Antibody substitutions against a Paenibacillus rhodanese-like domain-containing protein

One arginine, held between both antibody chains, anchors the site on this rhodanese-like domain-containing protein from Paenibacillus. The binder is an antibody Fv, and numbering runs sequentially along each chain shown. All complexes here are models, and every binding outcome is a prediction drawn from them.

Target: MNWWIELGALVSLFLIMSRIWQMRPVAGLTYVTPTAVCEFVQMDPAVKLIDIRDPVDYMECHLEGSTSIYVGRLPYVWRKELSVLDSVVILGSSAREVRKAARILKRRGFVKLYAVRAYRCQPCAGEATC

Starting Fv: VH: QVQLQESGPGLVAPSQSLSITCTVSGFSLTDYDVNWVRQPPGKGLEWLGMIEEDGIISYNSALKSRLSISKDNSKSQVFLKMNSLHTDDTARYYCARDNDDAMAYWGQGTTVTVSS VL: DIVLTQSPASLSASVGETVTITCRASGNILDDLAWYQQKQGKSPQLLVYYADKLADGVPSRFSGSGSGTQYSLKINSLQPDDFGSYYCQHSDPPSTFGGGTKLEIK

Backbone model:
């Protein structure tokens, strides 16, 4: 149980670290899978998750630990939740919607931006917990 | 090289359906959004809709009930269908690829005439 | 849906002049505003995206500006090749175009 589980964990850690390297914000926005977001948050809990969907969709279902910041309000309210040095994962319902949020944040000086382009609320291992 | 080419029926009778195919090359439809735009003779541009790289579709609200957009990523094709044609649907129809959320690459367009 | 009111509808100017075309949105469009040039018989060409970013290959005498609901395209030192029609676009779906501005060079 023991040795195989530890080897599997080491391999998973390698794969996660490789994904984090690929997620670095080089000249733009890095897209990630919902599964990679859960793994990324577990490795770095200082990461900020923002859900830019309509607040009605957020109240219906959202990833636990995410903050609701509707994209239309983002230019006006981001300072309450974010600092330009934060690593930010943008959760939105479409790639275009997340690119809009990323552009708004980049104009404010953010450089570490990641996104899930086709985010659907889904439980991680039973419920919205990464 | 990025290219888009529209292929349509040319002449269509009123009340029938229009189908136009946009064949793309030089890029993958899984990486870029594609728009449909039309221009009636002597008039301005009218956005019809788009299909995003991830398959999300948006339509012009006034035409939504008559429009259908789809794509086949493996064939590098985007499709526009419009039902219940009127003579007012006579126009040049374009497909265009986004670059930075604006239409940087356009096809040459195909003219569709709706006439009895 | 966002309605774009583009003005003027037509404009005549001489080579070497500077002109400004305006585009007013019915609501805040958060800089999702593009400008296109269309010459007679040709496909439109992108000039400006995100309100103020110049597209590749576009001469620097073109510039976009504005925010919120008020946007402008400025063309410095008009050249004979600049005549044609100009359109603004709200580029976030559902997208809309302005009514167009026909620029004629005297």
């Amino acid at each position: 149980m023991n040795w195989w589980i530890e080897l599997g964990a080491l391999v998973s850690l390698f794969l996660i670290m490789s994904r984090i390297w690929q997620m670095r914000p080089v000249a733009g926005l890095t897209y990630v899978t919902p599964t990679a977001v859960c793994e990324f948050v577990q490795m770095d809990p200082a990461v900020k998750l923002i859900d830019i969907r309509d607040p009605v969709d957020y109240m219906e279902c959202h990833l636990e630990g995410s903050t609701s910041i509707y994209v239309g309000r983002l230019p006006y309210v981001w300072r309450k939740e974010l600092s330009v040095l934060d690593s930010v994962v943008i959760l939105g319902s479409s790639a275009r919607e997340v690119r809009k949020a990323a552009r708004i944040l980049k104009r404010r000086g953010f450089v570490k931006l990641y996104a899930v382009r086709a985010y659907r609320c889904q439980p991680c291992a039973g419920e919205a917990t990464c | 090289q990025v290219q888009l080419q529209e292929s349509g029926p040319g002449l269509v009778a009123p009340s029938q359906s229009l189908s136009i195919t946009c064949t793309v090359s030089g890029f993958s439809l899984t990486d870029y959004d594609v728009n449909w735009v039309r221009q009636p003779p002597g008039k301005g541009l009218e956005w019809l809709g788009m299909i995003e790289e991830d398959g999300i579709i948006s339509y012009n609200s006034a035409l939504k009930s008559r429009l259908s957009i789809s794509k086949d990523n493996s064939k590098s094709q985007v499709f526009l269908k419009m039902n219940s044609l009127h003579t007012d649907d006579t126009a040049r129809y374009y497909c265009a690829r986004d670059n930075d959320d604006a239409m940087a690459y356009w096809g040459q367009g195909t003219t569709v005439t709706v006439s009895s | 849906d966002i309605v774009l009111t583009q003005s003027p509808a037509s404009l005549s100017a001489s080579v070497g002049e500077t002109v400004t075309i305006t585009c007013r949105a019915s609501g805040n469009i958060l800089d999702d505003l593009a400008w296109y040039q269309q010459k007679q018989g040709k496909s439109p060409q992108l000039l400006v995206y995100y309100a103020d970013k110049l597209a590749d290959g576009v001469p620097s005498r073109f510039s976009g500006s504005g925010s919120g609901t008020q946007y402008s395209l400025k063309i410095n030192s008009l050249q004979p090749d600049d005549f044609g029609s100009y359109y603004c676009q709200h580029s976030d779906p559902p997208s809309t175009f302005g009514g167009g501005t026909k620029l004629e060079i005297k």

That arginine is target R96, which forms a positively charged helical surface with R99, K100, R103 and R107. At the start, heavy-chain D33, D98 and D101 make salt bridges to R96, while heavy-chain M50 and light-chain P93 lie against it. Light-chain aspartates meet target K100, R103 and R107. Alongside is a less polar target patch that includes G72, P75, Y76 and I104. Each variant is made from, and compared with, the best design so far, called the incumbent.

Heavy-chain T30I changes a CDR-H1 threonine that has no lasting contact with the target. The variant scores about level with the incumbent and is not kept. Isoleucine finds no steady partner either, which probably explains the tie.

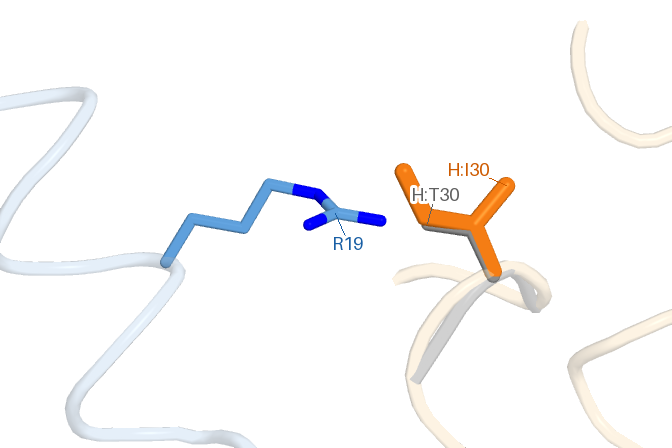
Heavy-chain T30I and target R19, with the earlier binder overlaid on the new pose, the old side chain gray, the new one orange and the target blue. The close-ups each come from a single predicted structure, whose polar contacts are dashed; the description keeps to bonds found in a majority of the models.

Light-chain D52I replaces a CDR-L2 aspartate that forms a salt bridge with target R107. It comes out behind in the prediction. The variant cannot be placed reliably on the target, so its contacts are unknown, but losing the charge pair is a plausible cost.

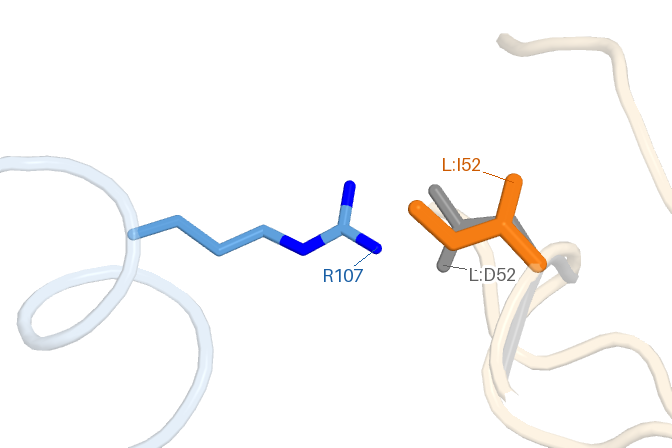
Light-chain D52I beside target R107, overlaid on the incumbent's pose.

Light-chain N28Y and D31W put aromatic rings into CDR-L1, where N28 hydrogen-bonds to target Y76 and D31 pairs with target R107. The variant scores below the incumbent. No dependable pose emerges. Added bulk or lost polar contacts could be responsible, at either position.

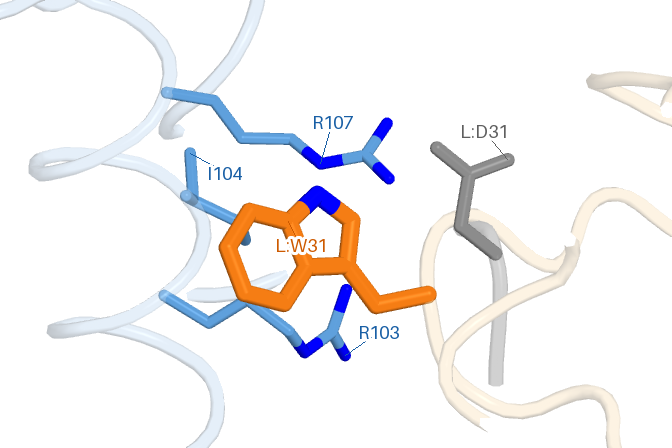
Light-chain D31W with target R103, I104 and R107, overlaid on the incumbent's pose.

Light-chain Y50T shortens a residue that rests against target R103 and shares a backbone hydrogen bond with R107. The prediction puts it behind. Its placement is uncertain, but threonine may give up the ring's packing without offering these arginines anything in return.

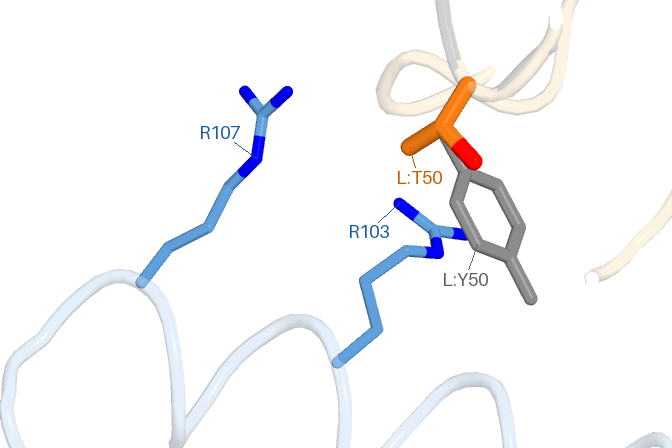
Light-chain Y50T with target R103 and R107, overlaid on the incumbent's pose.

Light-chain N28S, D32H and Y50N alter that same tyrosine, the asparagine at target Y76 and an aspartate bridging target K100 and R103. Together they score below the incumbent, which is still the starting design. The model settles on no clear arrangement. Removing an acid between basic residues probably hurts, though its share cannot be separated.

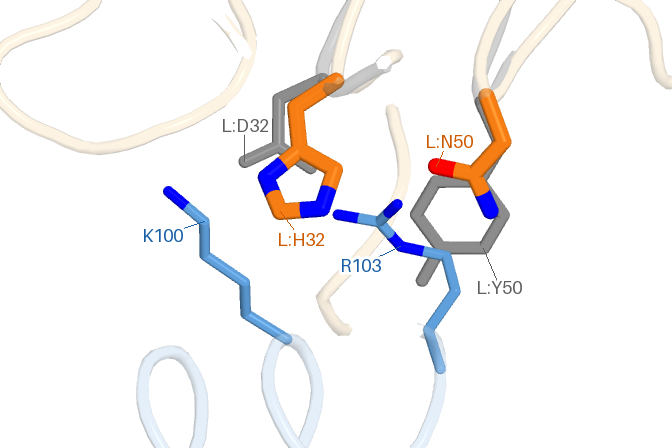
Light-chain D32H and Y50N with target K100 and R103, overlaid on the incumbent's pose.

Heavy-chain E52Q neutralizes a CDR-H2 glutamate that only grazes target S94, A95 and R96. This variant comes out ahead in the prediction and becomes the incumbent. Q52 packs against R96, while neighboring heavy-chain E53 loses its contact with target A95 and its salt bridge to R99. With R96 already surrounded by acids, a neutral amide may fit better than another negative charge.

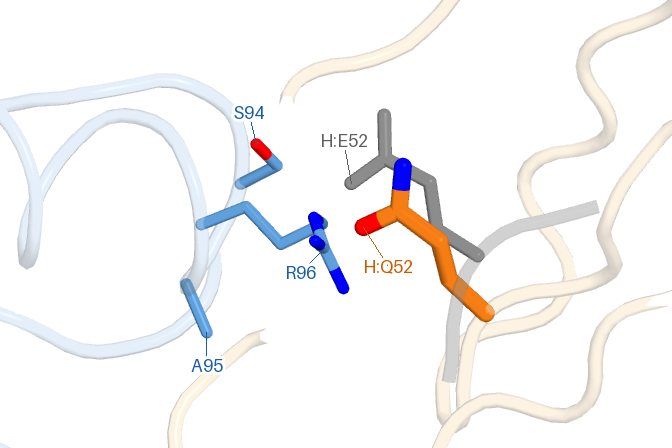
Heavy-chain E52Q with target S94, A95 and R96.

Heavy-chain D54E and D100N change aspartates at the margins: in the incumbent, D54 brushes target S94, and D100 brushes target R24 and P25. The pair scores above the incumbent, and both substitutions carry forward. E54 packs against S94 and hydrogen-bonds to the target A95 backbone, while N100 has no persistent partner. Light-chain L30 loses its packing with target K100, and light-chain D52 its bridge to R107. Glutamate's longer reach may explain the gain, but neither substitution is tested alone.

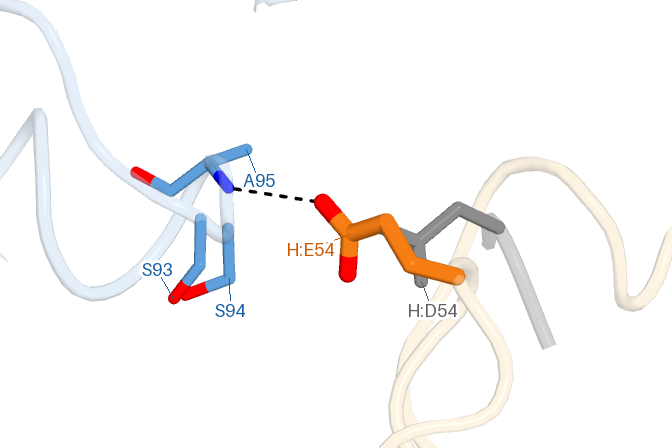
Heavy-chain D54E with target S93, S94 and A95.

Light-chain N28L, L30I and Y50D come next. At this stage N28 skims target Y76, L30 rests on P75, and Y50 lies against R103. The combination comes out ahead in the prediction and takes over as incumbent. L28 still hardly meets Y76, but I30 nestles among target G72, P75, K100 and I104. D50 forms salt bridges with R103 and R107, plus a backbone hydrogen bond with R107. Heavy-chain D33 and E53 regain bridges to target R99, and heavy-chain D101 adds packing against R103. Both the snugger hydrophobic fit and the new charge pairing may contribute. Unlike the earlier threonine and asparagine, aspartate offers a charge in exchange for the ring.

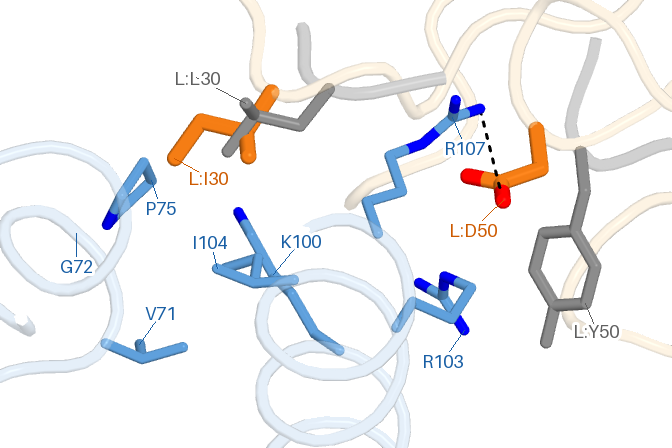
Light-chain L30I and Y50D with target G72, P75, K100, R103, I104 and R107.

Heavy-chain M103A accompanies light-chain S91T and D92E. The methionine has no steady target contact, S91 makes a backbone hydrogen bond with target R96, and D92 both packs against and pairs with target K100. The result is roughly a tie, and the incumbent stays. T91 preserves the hydrogen bond, and E92 keeps the salt bridge without the packing, so the polar contacts appear largely conserved.

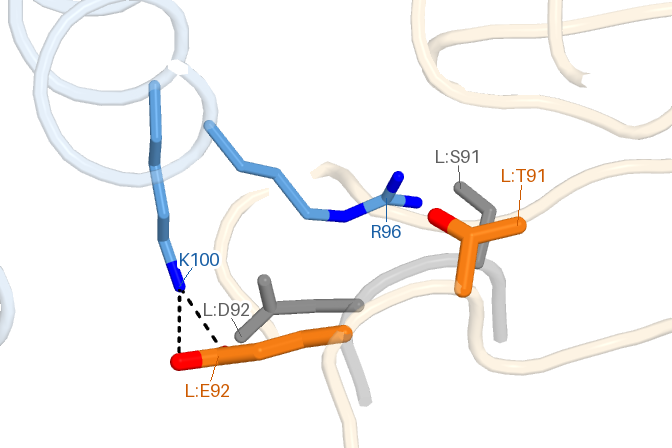
Light-chain S91T and D92E with target R96 and K100.

Light-chain S91T and D92E then appear alone, at the same contacts with target R96 and K100. This variant scores below the incumbent. Again the hydrogen bond and salt bridge survive while the K100 packing goes. The comparison suggests that heavy-chain M103A offsets a cost, but the contacts do not show how.

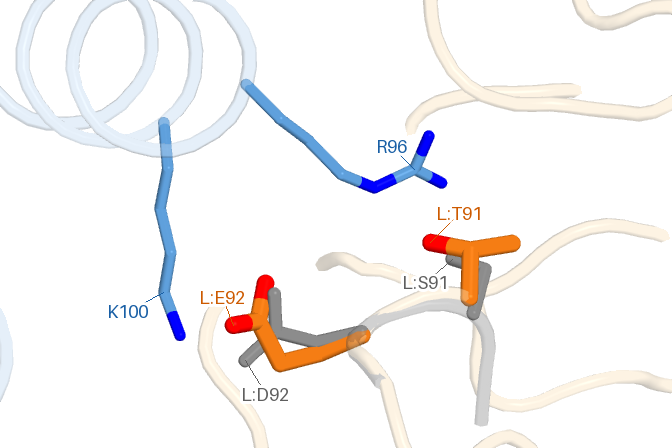
The light-chain S91T and D92E pair beside target R96 and K100.

Heavy-chain D101E joins light-chain D50S and D52S. D101 bridges target R96, R99 and R103 from CDR-H3, D50 bridges R103 and R107, and D52 is once more paired with R107 in the incumbent. The variant falls far behind in the prediction. It has no trustworthy pose. The serines remove charge, and the longer glutamate may misplace a central carboxylate.

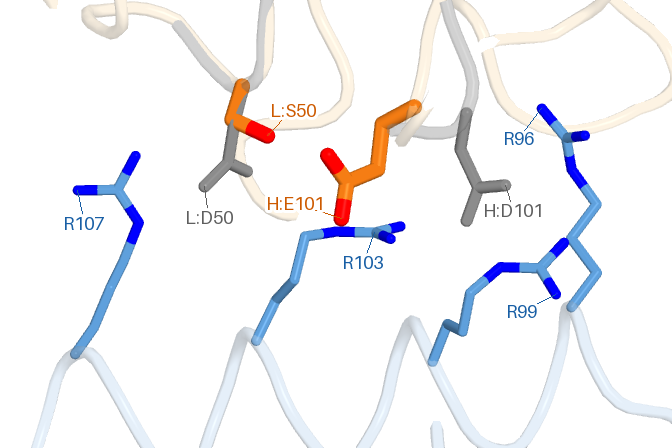
Heavy-chain D101E and light-chain D50S with target R96, R99, R103 and R107, overlaid on the incumbent's pose.

Heavy-chain M103A and light-chain D92E revisit the noncontacting methionine and the aspartate at target K100. They score about even with the incumbent and are not adopted. E92 now pairs with target R96 instead, so one salt bridge may be standing in for another.

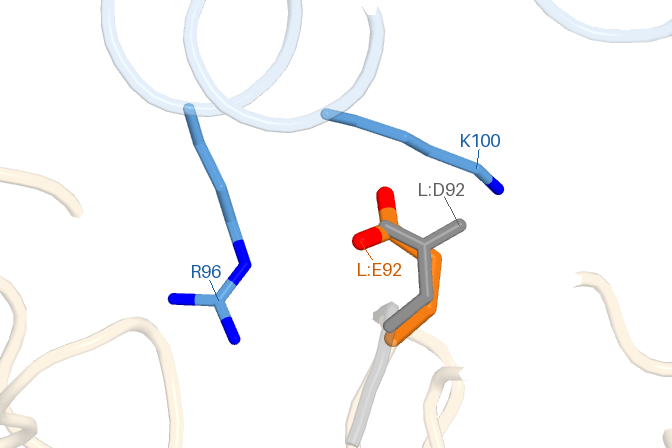
Light-chain D92E with target R96 and K100.

Light-chain D31W and D92Q replace acids that pack against and bridge target R107 and K100, respectively. The variant scores far below the incumbent. W31 still lies against R107, while Q92 packs against and hydrogen-bonds to target R96. Both salt bridges are gone, and neutral contacts seem a poor replacement.

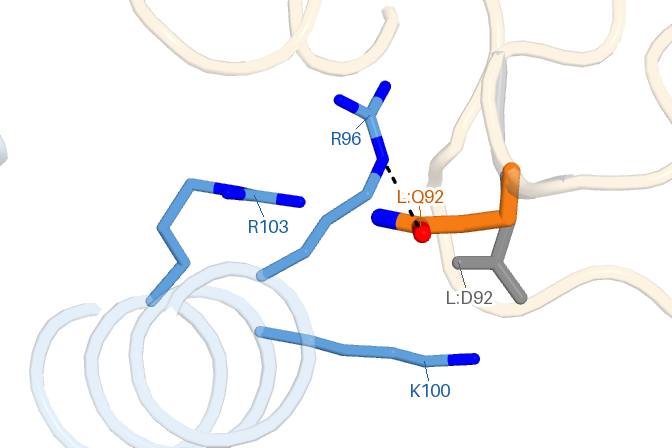
Light-chain D92Q with target R96, K100 and R103, with the incumbent overlaid on the new pose.

Heavy-chain D101G, with light-chain D31W and D50G, changes aspartates that between them engage target R96, R99, R103 and R107. In the prediction this set comes out far behind. No reliable complex is found. Lost charge along the helix is the likely cause, and the glycines may also loosen the loops.

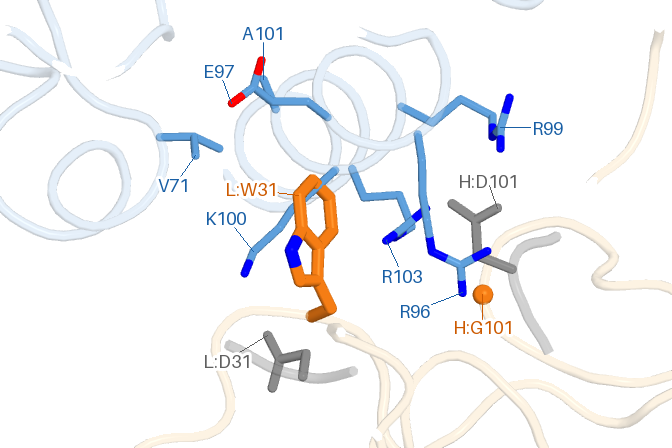
Light-chain D31W and heavy-chain D101G with target residues including V71, R96, R99, K100 and R103, overlaid on the incumbent's pose.

Light-chain I30P, D31E and D92Q alter the isoleucine in the target's P75 patch and the acids at R107 and K100. The variant scores below the incumbent. P30 touches target G72 and Y76 and makes a backbone hydrogen bond with K100. E31 rests on P75 and bridges R107 and R108, while Q92 hydrogen-bonds to R96. Heavy-chain N100 gains packing against target R103, but light-chain D32 loses its bridge there, and heavy-chain E54 its packing with S94. The new contacts apparently fail to repay those surrendered.

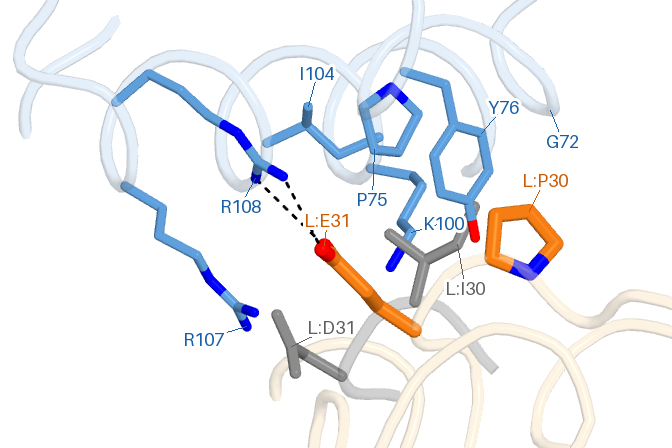
Light-chain I30P and D31E with target G72, P75, Y76, K100, I104, R107 and R108.

Heavy-chain N99D comes with the light-chain reversions L28N and D50Y. N99 has no stable target contact, L28 grazes target Y76, and D50 pairs with R103 and R107. The variant comes out behind in the prediction. D99 finds no partner, N28 recovers its hydrogen bond to Y76, and Y50 packs against R103 with no salt bridge. Heavy-chain D33 and E53 lose their bridges to target R99, and heavy-chain Q52 its packing with R96. This supports an acid at light-chain position 50, without isolating it.

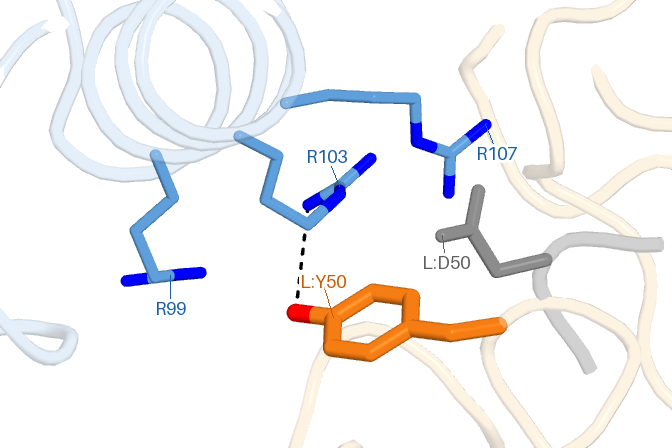
Light-chain D50Y with target R99, R103 and R107.

The best design overall carries heavy-chain E52Q, D54E and D100N with light-chain N28L, L30I and Y50D. It scores far above the start in predicted binding, and its modeled interface is moderately confident.

Final Fv: VH: QVQLQESGPGLVAPSQSLSITCTVSGFSLTDYDVNWVRQPPGKGLEWLGMIQEEGIISYNSALKSRLSISKDNSKSQVFLKMNSLHTDDTARYYCARDNNDAMAYWGQGTTVTVSS VL: DIVLTQSPASLSASVGETVTITCRASGLIIDDLAWYQQKQGKSPQLLVYDADKLADGVPSRFSGSGSGTQYSLKINSLQPDDFGSYYCQHSDPPSTFGGGTKLEIK

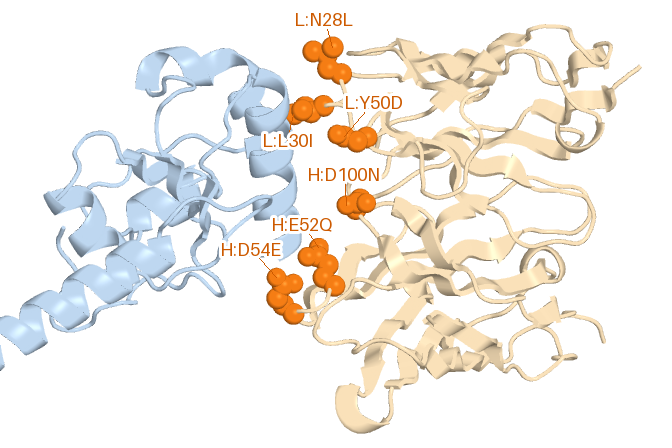
The whole final complex, with the target pale blue, the binder pale orange and side chains that differ from the start as orange spheres.

The predictions favor a binder that lines the target's basic helix with well-placed carboxylates. Heavy-chain D33, D98 and D101 surround target R96, with D101 also reaching R99 and R103, and heavy-chain E53 pairs with R99 and R117. Light-chain D32 and D92 hold target K100, light-chain D32 and D50 meet R103, and light-chain D31, D50 and D52 gather at R107.

Around these charges, the favored design has a neutral glutamine at heavy-chain 52 against R96, a glutamate at heavy-chain 54 reaching the A95 backbone, and a branched hydrophobic isoleucine at light-chain 30 between P75 and I104. Of these, only the glutamine's benefit is shown in isolation. The predictions argue against trading paired acids for neutral or bulky side chains, and against a small uncharged residue at light-chain 50. They give no reason to add acids that lack a partner: negative charge appears to help where it can reach the target and pair with it.